The binder covered a long, mostly helical surface of a Sel1 repeat family protein from Francisella, where hydrophobic patches lie among polar and charged side chains. The first helix of this 66-residue minibinder made most of the contacts, with others coming from its N-terminal loop and second helix.

Target sequence: MKKTLSALSLIFISINAFASMEDCIHYSQTEQYKEAVKYCEPLANNNKNALIFTSNAYAQLHNGINTQKYGQLFIDKYANSENNEKILGGIYQGLGNTYYFGAYGAKKDTQKGLQYITKGAELGNATAQYQLGTVYFNGDNAPVNYPTAYMWYTISAYNGDEDAKNNFFKENEATYLSQAPSCIAIGDNMVAKAYLDGKGGLPVDTTEAKEYLEKAISLYKQSKEPTANELKYCKPVSDDLNLAGAQKLLASL

Starting binder: PGSDEAYKGLSEDEKAERILEYNNKIAFKDFMKRLIEKKLKKLDKLDEDAKERLRILKKQYKNYKV

The two are predicted to dock like this:
């Protein structure tokens, strides 16, 4: 009788531990976030996916403190060893959101928020890429920079983001296209370099890069001496974003 | 999304990818609303640049306001 009760006690402990992860996944997938936290959080310190599910569940419960705590714990423990760029990019994007506004009780650090959203974008996260596009398009915590916004919106749309496709390219692109030709040239030049680098999950694509560089060169020639007012929102982010730099880059391909 | 069937056949990592993407996109809408509201509060409506910013922000806001 005592030995049987001891064996059942051990079986219950093992069954509960196994059922807890199965329940963690189930409640996360069925959007039952209070239950997801109950089953995922006890496992979060020792299981990377339980940690992801815990942080996500807290985000949906509007608990910014714990969203940020567990998102930061994932970065601290796993960022250097995580080979899945979709997971890592998604964690950086979500964690960056918590810092940017400090919403729902999270610690506010807008610069850290922007840095983490940028890391998510560089890892191919299309939502983070759209967020960066909007940050530079509206000039939040950074000067307005239409070429940088255009580059990130283009990358985001390539990665299938519906907001980039519908809310920029269908609705707001006209504002960008109304800028001076040299401003549009800088944007096309940046997209070309992004295709050469495979930036943000773009394919490395020399054909696309050449097409964008040819567009940029044509536009640079239309506006050889732009005024400071024409470049107000279009400051080049690097010294090679000009006619000579674009011609040199095209010749090297 | 929202059911076990929607995730059937996925590895644990693939389930995490999909849940993270889906839930982060929901939280992203709140981010966009807050960003646009912040910018709207700071506009000088008498300036031509501010009028253009207002037009842009209003177009963006309609997609994320509740």
């Amino acid at each position: 009788m005592k030995k049987t009760l001891s064996a059942l006690s051990l079986i219950f402990i093992s069954i509960n531990a196994f059922a807890s992860m199965e329940d963690c996944i189930h409640y996360s997938q069925t959007e039952q976030y209070k239950e997801a936290v109950k089953y995922c959080e006890p496992l979060a310190n020792n299981n990377k996916n339980a940690l992801i599910f815990t942080s996500n569940a807290y985000a949906q419960l509007h608990n910014g403190i714990n969203t940020q705590k567990y998102g930061q714990l994932f970065i601290d423990k796993y960022a250097n060893s995580e080979n899945n760029e979709k997971i890592l990019g998604g964690i950086y994007q979500g964690l960056g959101n918590t810092y940017y506004f400090g919403a729902y009780g999270a610690k506010k650090d807008t610069q850290k928020g922007l840095q983490y959203i940028t890391k998510g974008a560089e890892l191919g996260n299309a939502t983070a890429q759209y967020q960066l596009g909007t940050v530079y398009f509206n000039g939040d915590n950074a000067p307005v920079n239409y070429p940088t916004a255009y580059m990130w919106y283009t990358i985001s749309a390539y990665n299938g983001d519906e907001d980039a496709k519908n809310n920029f390219f269908k609705e707001n692109e006209a504002t960008y296209l109304s800028q001076a030709p040299s401003c549009i040239a800088i944007g096309d030049n940046m997209v070309a370099k992004a295709y050469l680098d495979g930036k943000g999950g773009l394919p490395v694509d020399t054909t696309e890069a050449k097409e964008y560089l040819e567009k940029a060169i044509s536009l640079y020639k239309q506006s050889k001496e732009p005024t400071a007012n024409e470049l107000k929102y279009c400051k080049p982010v690097s010294d090679d974003l000009n006619l000579a730099g674009a011609q040199k880059l095209l010749a090297s391909l | 999304p929202g059911s076990d069937e929607a995730y059937k056949g996925l590895s644990e990592d693939e389930k995490a990818e999909r849940i993270l993407e889906y839930n982060n996109k929901i939280a992203f809408k709140d981010f966009m609303k807050r960003l646009i509201e912040k910018k709207l509060k700071k506009l000088d409506k008498l300036d031509e640049d501010a009028k253009e910013r207002l037009r842009i922000l209003k177009k963006q806001y309609k997609n994320y306001k509740v």

All structures and outcomes below were predicted computationally, and none was tested experimentally. Each variant was built from the best design so far, called the template, and compared with it.

The complex between the target and the D30E variant was predicted to be about as tight as the template's. Both aspartate and the longer glutamate only grazed target Tyr104. The mutation was not kept.

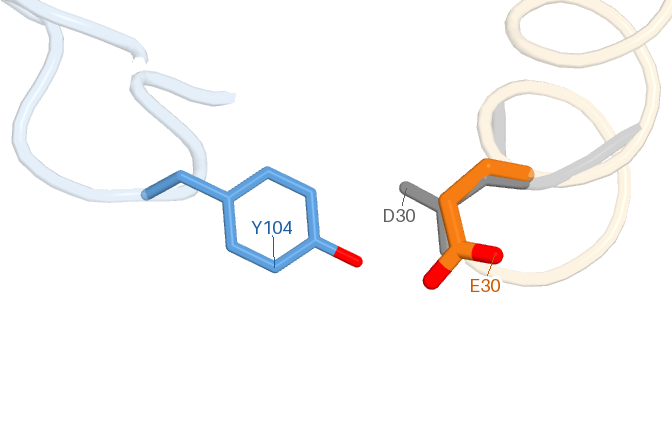
D30E beside target Tyr104, with the old side chain in gray, the new one in orange and the target in blue. Dashes in these pictures mark polar contacts in a single prediction; some don't hold up in repeat predictions, and the text doesn't count them.

The L35P, R53M and L57R variant seemed, as modelled, to bind less strongly than the template. Position 35 lost its packing against target Phe101 and Asp140, and position 53 its hydrogen bonds to target Tyr146 and the Phe137 backbone. In a shifted pose, binder Arg57 reached the backbone of target Leu177 and Gln179, apparently without compensating. Proline may also have strained the helix.

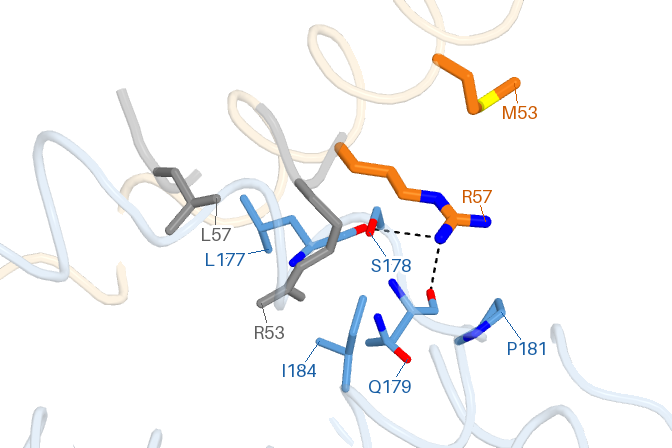
L57R and R53M near target Leu177, Ser178 and Gln179, with the old binder laid onto the new pose.

Together, Y7N, E12V and R34M kept predicted binding steady, and the template was unchanged. Binder Val12 could not hydrogen-bond to target Asn49 as glutamate had, but still lay against it and Ile25. Binder Asn7 stayed on target Gln29, while Met34 retained target Ala103 but not Phe101.

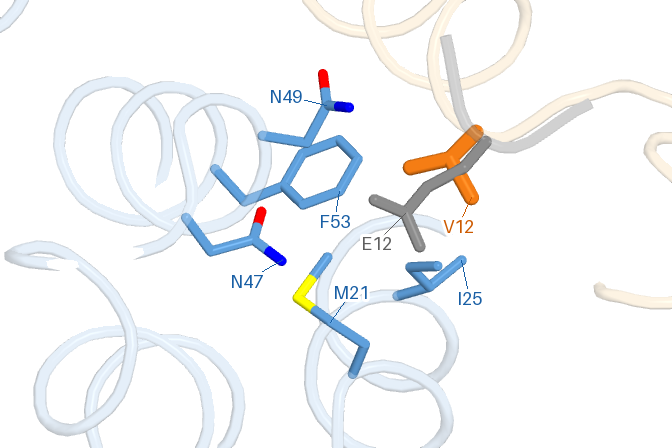
E12V among target Met21, Ile25 and Asn49.

The K42E variant was computed to be neither stronger nor weaker, and was set aside. The lysine had no stable partner. Glutamate brought a like charge near target Asp140, at no evident cost.

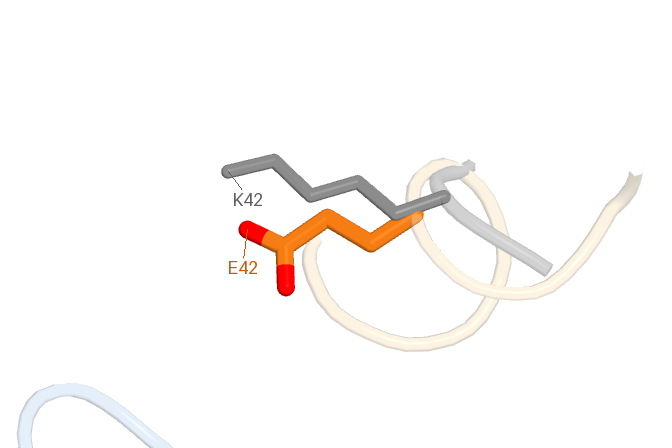
K42E, with no target residue close enough to be drawn.

With G2S, D13Y and Y64K, predicted affinity fell. Binder Tyr13 traded a salt bridge with target Lys48 and a hydrogen bond to Asn49 for a hydrogen bond to Glu82. Position 64 lost its hydrogen bonds to target Asp163 and Asn167, and position 2 its backbone bonds to target Gln29 and Glu31. Any of these polar losses could have contributed.

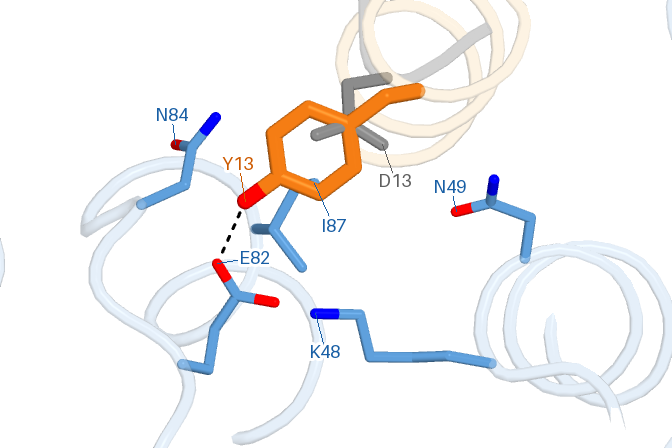
D13Y near target Lys48, Asn49 and Glu82.

The complex carrying D4Q, E17Y and R34K was predicted to be far less tight than the template's. Binder Tyr17 still rested on target Lys86 and Ile87 but lacked glutamate's hydrogen bond to Asn84, as well as a negative charge that may suit the neighbouring lysine. Position 4 also lost its bond to target Gln29, and position 34 left target Phe101 and Ala103, so the cause was not isolated.

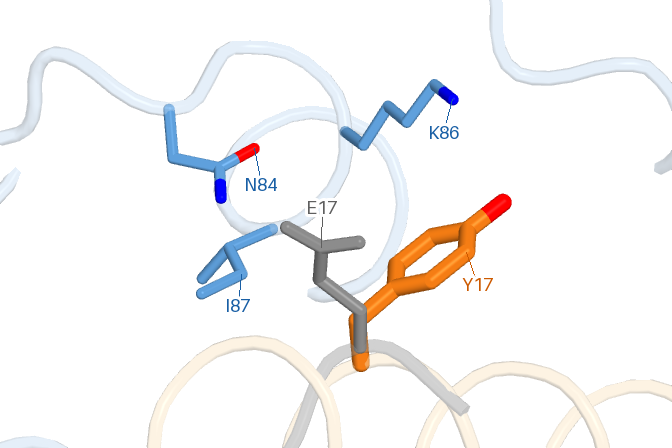
E17Y beside target Asn84, Lys86 and Ile87.

In the prediction, the Y7F variant appeared to bind about as strongly as the template, which was retained. Either ring lay against target Gln29, suggesting that the hydroxyl added little.

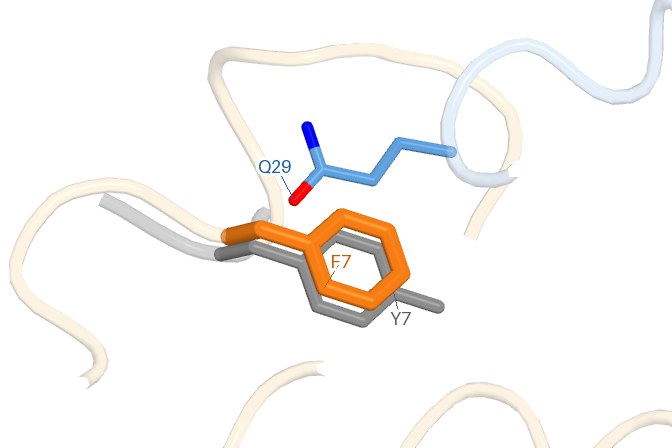
Y7F beside target Gln29.

Combining D30T, R34W and L35K left computed binding level and the template in place. Binder Thr30 and Trp34 made no lasting contacts. Lys35 preserved leucine's packing against target Phe101 and Asp140 and added a salt bridge to the latter. Unlike proline, lysine offers a long aliphatic stem and a charged tip, which plausibly suit this mixed site.

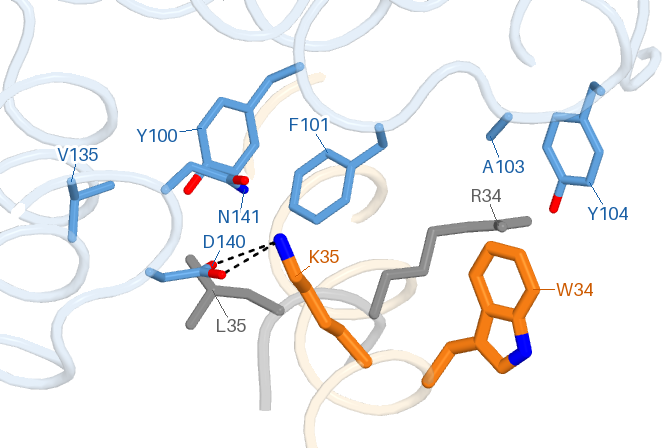
L35K and R34W near target Phe101, Ala103 and Asp140.

The variant with Y7S, E17N and F31I was by far the weaker predicted binder. Binder Phe31 had nestled among target Asn97, Tyr100, Phe101, Ile117 and Gln131, whereas the smaller isoleucine reached only Phe101, and the pose shifted. Binder Ser7 hydrogen-bonded to target Gln29, but Asn17 lost the bond to target Asn84. The changes at 17 and 31 were both plausible causes.

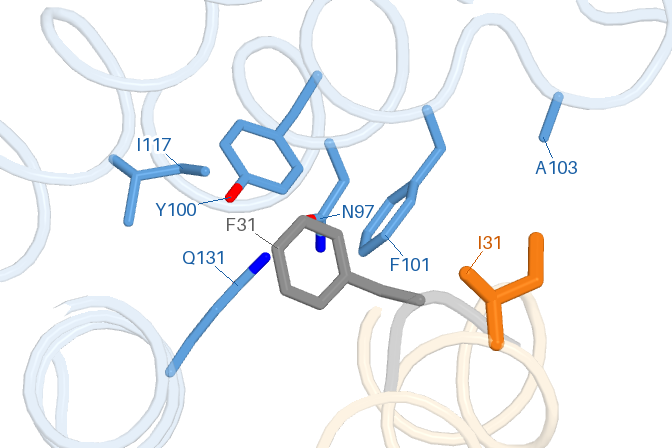
F31I among target Asn97, Tyr100, Phe101 and Gln131.

With Y7D, K15V and I19L, expected affinity stayed where it was, and none was carried forward. Binder Asp7 left target Gln29, and the N-terminal loop lost backbone hydrogen bonds. Binder Leu19 remained against target Ser28 and Phe53, while Val15 gained a hydrophobic contact with that ring, perhaps offsetting the losses.

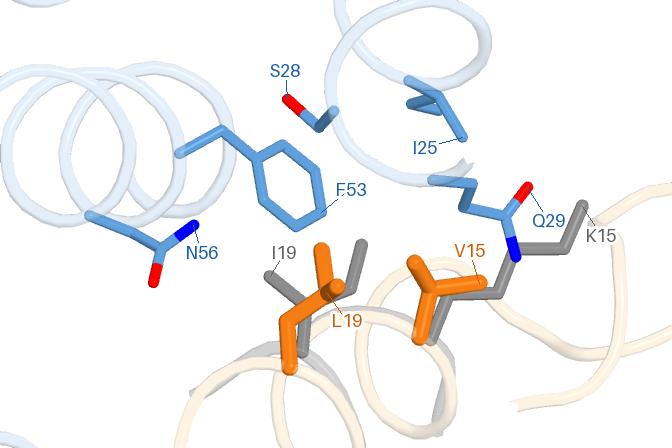
I19L and K15V near target Ser28, Gln29 and Phe53.

The complex with Y7A, D13L and L57F was modelled as far weaker than the template's. No reliable binding arrangement emerged, so new contacts could not explain the result. Leucine cannot reproduce the polar bonds of binder Asp13 to target Lys48 and Asn49, although the other mutations may also have mattered.

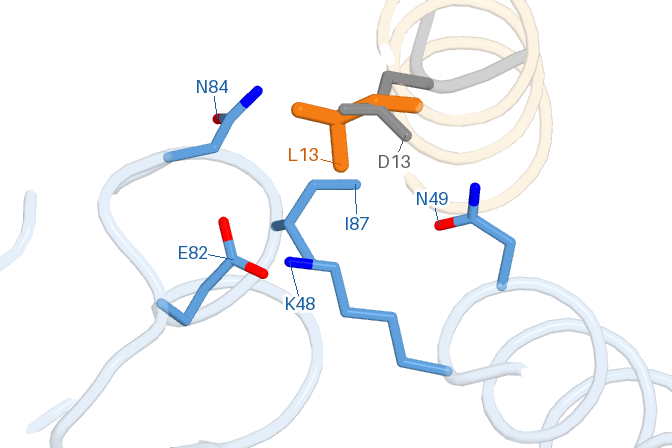
D13L with target Lys48, Asn49 and Ile87.

The R34A variant seemed to match the template in predicted strength and was not adopted. Arginine's packing against target Phe101 and Ala103 disappeared, while binder Met32 and Phe31, respectively, picked up those residues. The arginine therefore looked dispensable.

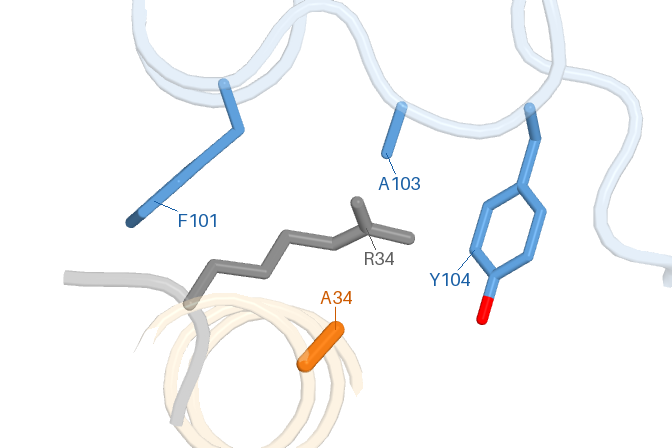
R34A near target Phe101, Ala103 and Tyr104.

D30E, R34P and K39M together raised predicted binding, and this variant became the template. The pose shifted, binder Glu30 hydrogen-bonded to target Tyr104, and Pro34 had no stable contact. Where binder Lys39 had lain against target Asn138 and Asp140, the nonpolar methionine met Phe137, Asn167 and Asn172. D30E alone had been neutral, but no variant separated the other two mutations from the combination.

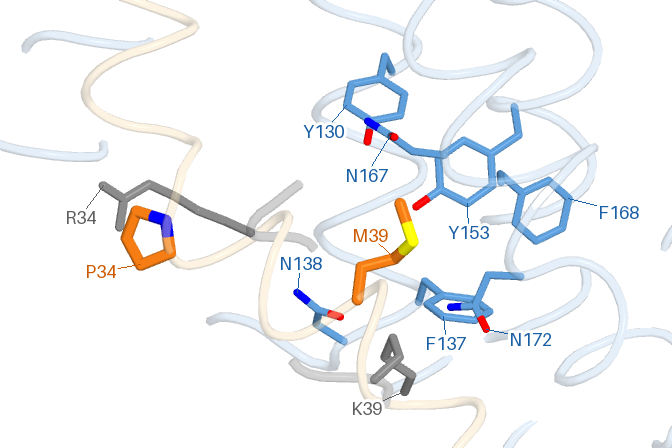
K39M and R34P with target Phe137, Asn138, Asn167 and Asn172, the old binder laid onto the new pose.

The D49P variant, built from this new template, was predicted to be neither stronger nor weaker and was dropped. In this pose, neither side chain at position 49 engaged the target consistently.

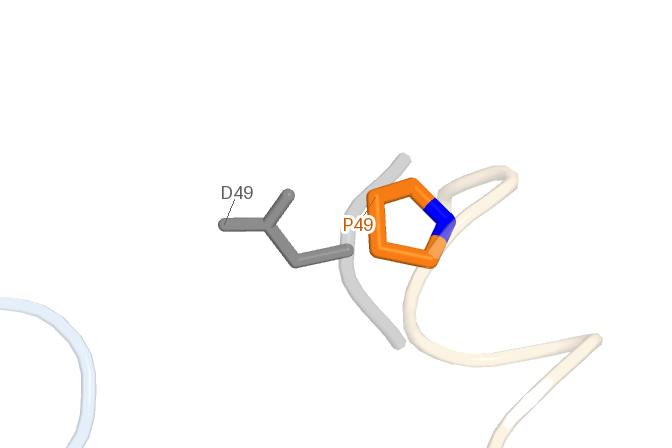
D49P, with no target residue within drawing distance.

With L40E, predicted affinity rose sharply, and the mutation was kept. Binder Leu40 had touched target Asn167, whereas glutamate found no steady partner, so the benefit was probably indirect. The pose shifted again: binder Asn23 gained a hydrogen bond to target Gln60, and binder Asn24 settled against target Gly90 and Gln93, although binder Lys25 lost its salt bridges to target Asp161 and Asp163. Glutamate's preference for solvent may have favored this arrangement.

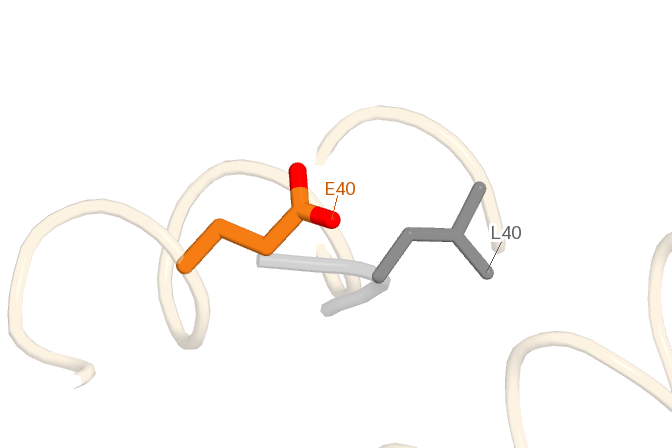
L40E, with the old binder laid onto the new pose and no target residue close enough to be drawn.

The best design thus carried D30E, R34P, K39M and L40E. It was predicted to bind far better than the start, with a confidently modelled interface.

Final binder: PGSDEAYKGLSEDEKAERILEYNNKIAFKEFMKPLIEKMEKKLDKLDEDAKERLRILKKQYKNYKV

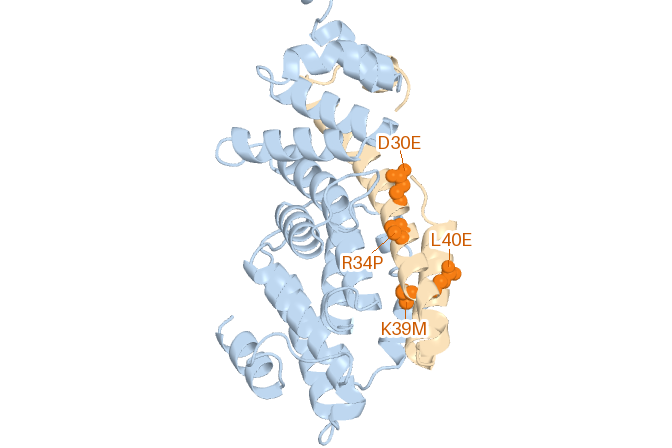
The final complex, with the target in pale blue, the binder in pale orange and the mutated side chains as orange spheres.

Overall, the predictions favored a first helix that combined hydrophobic packing with polar anchors. Nonpolar binder residues at 16, 19 and 20 covered the patch around target Ile52 and Phe53, aromatic rings at 28 and 31 met target Tyr130 and Phe101, and leucine or lysine suited position 35. Binder Asp13, Glu17, Asn23 and Asn24 supplied polar bonds, while on the second helix Asp49 and Arg53 paired with target Lys232 and Tyr146. Glutamate at 40 gave the clearest single gain, though it was tested only alongside Glu30, Pro34 and Met39.

Binder positions 7, 34 and 42 tolerated change. The predictions disfavored variants that replaced the acids at 13 or 17, shrank Phe31, or combined proline at 35 with loss of Arg53, although each of these cautions rests on several mutations made together.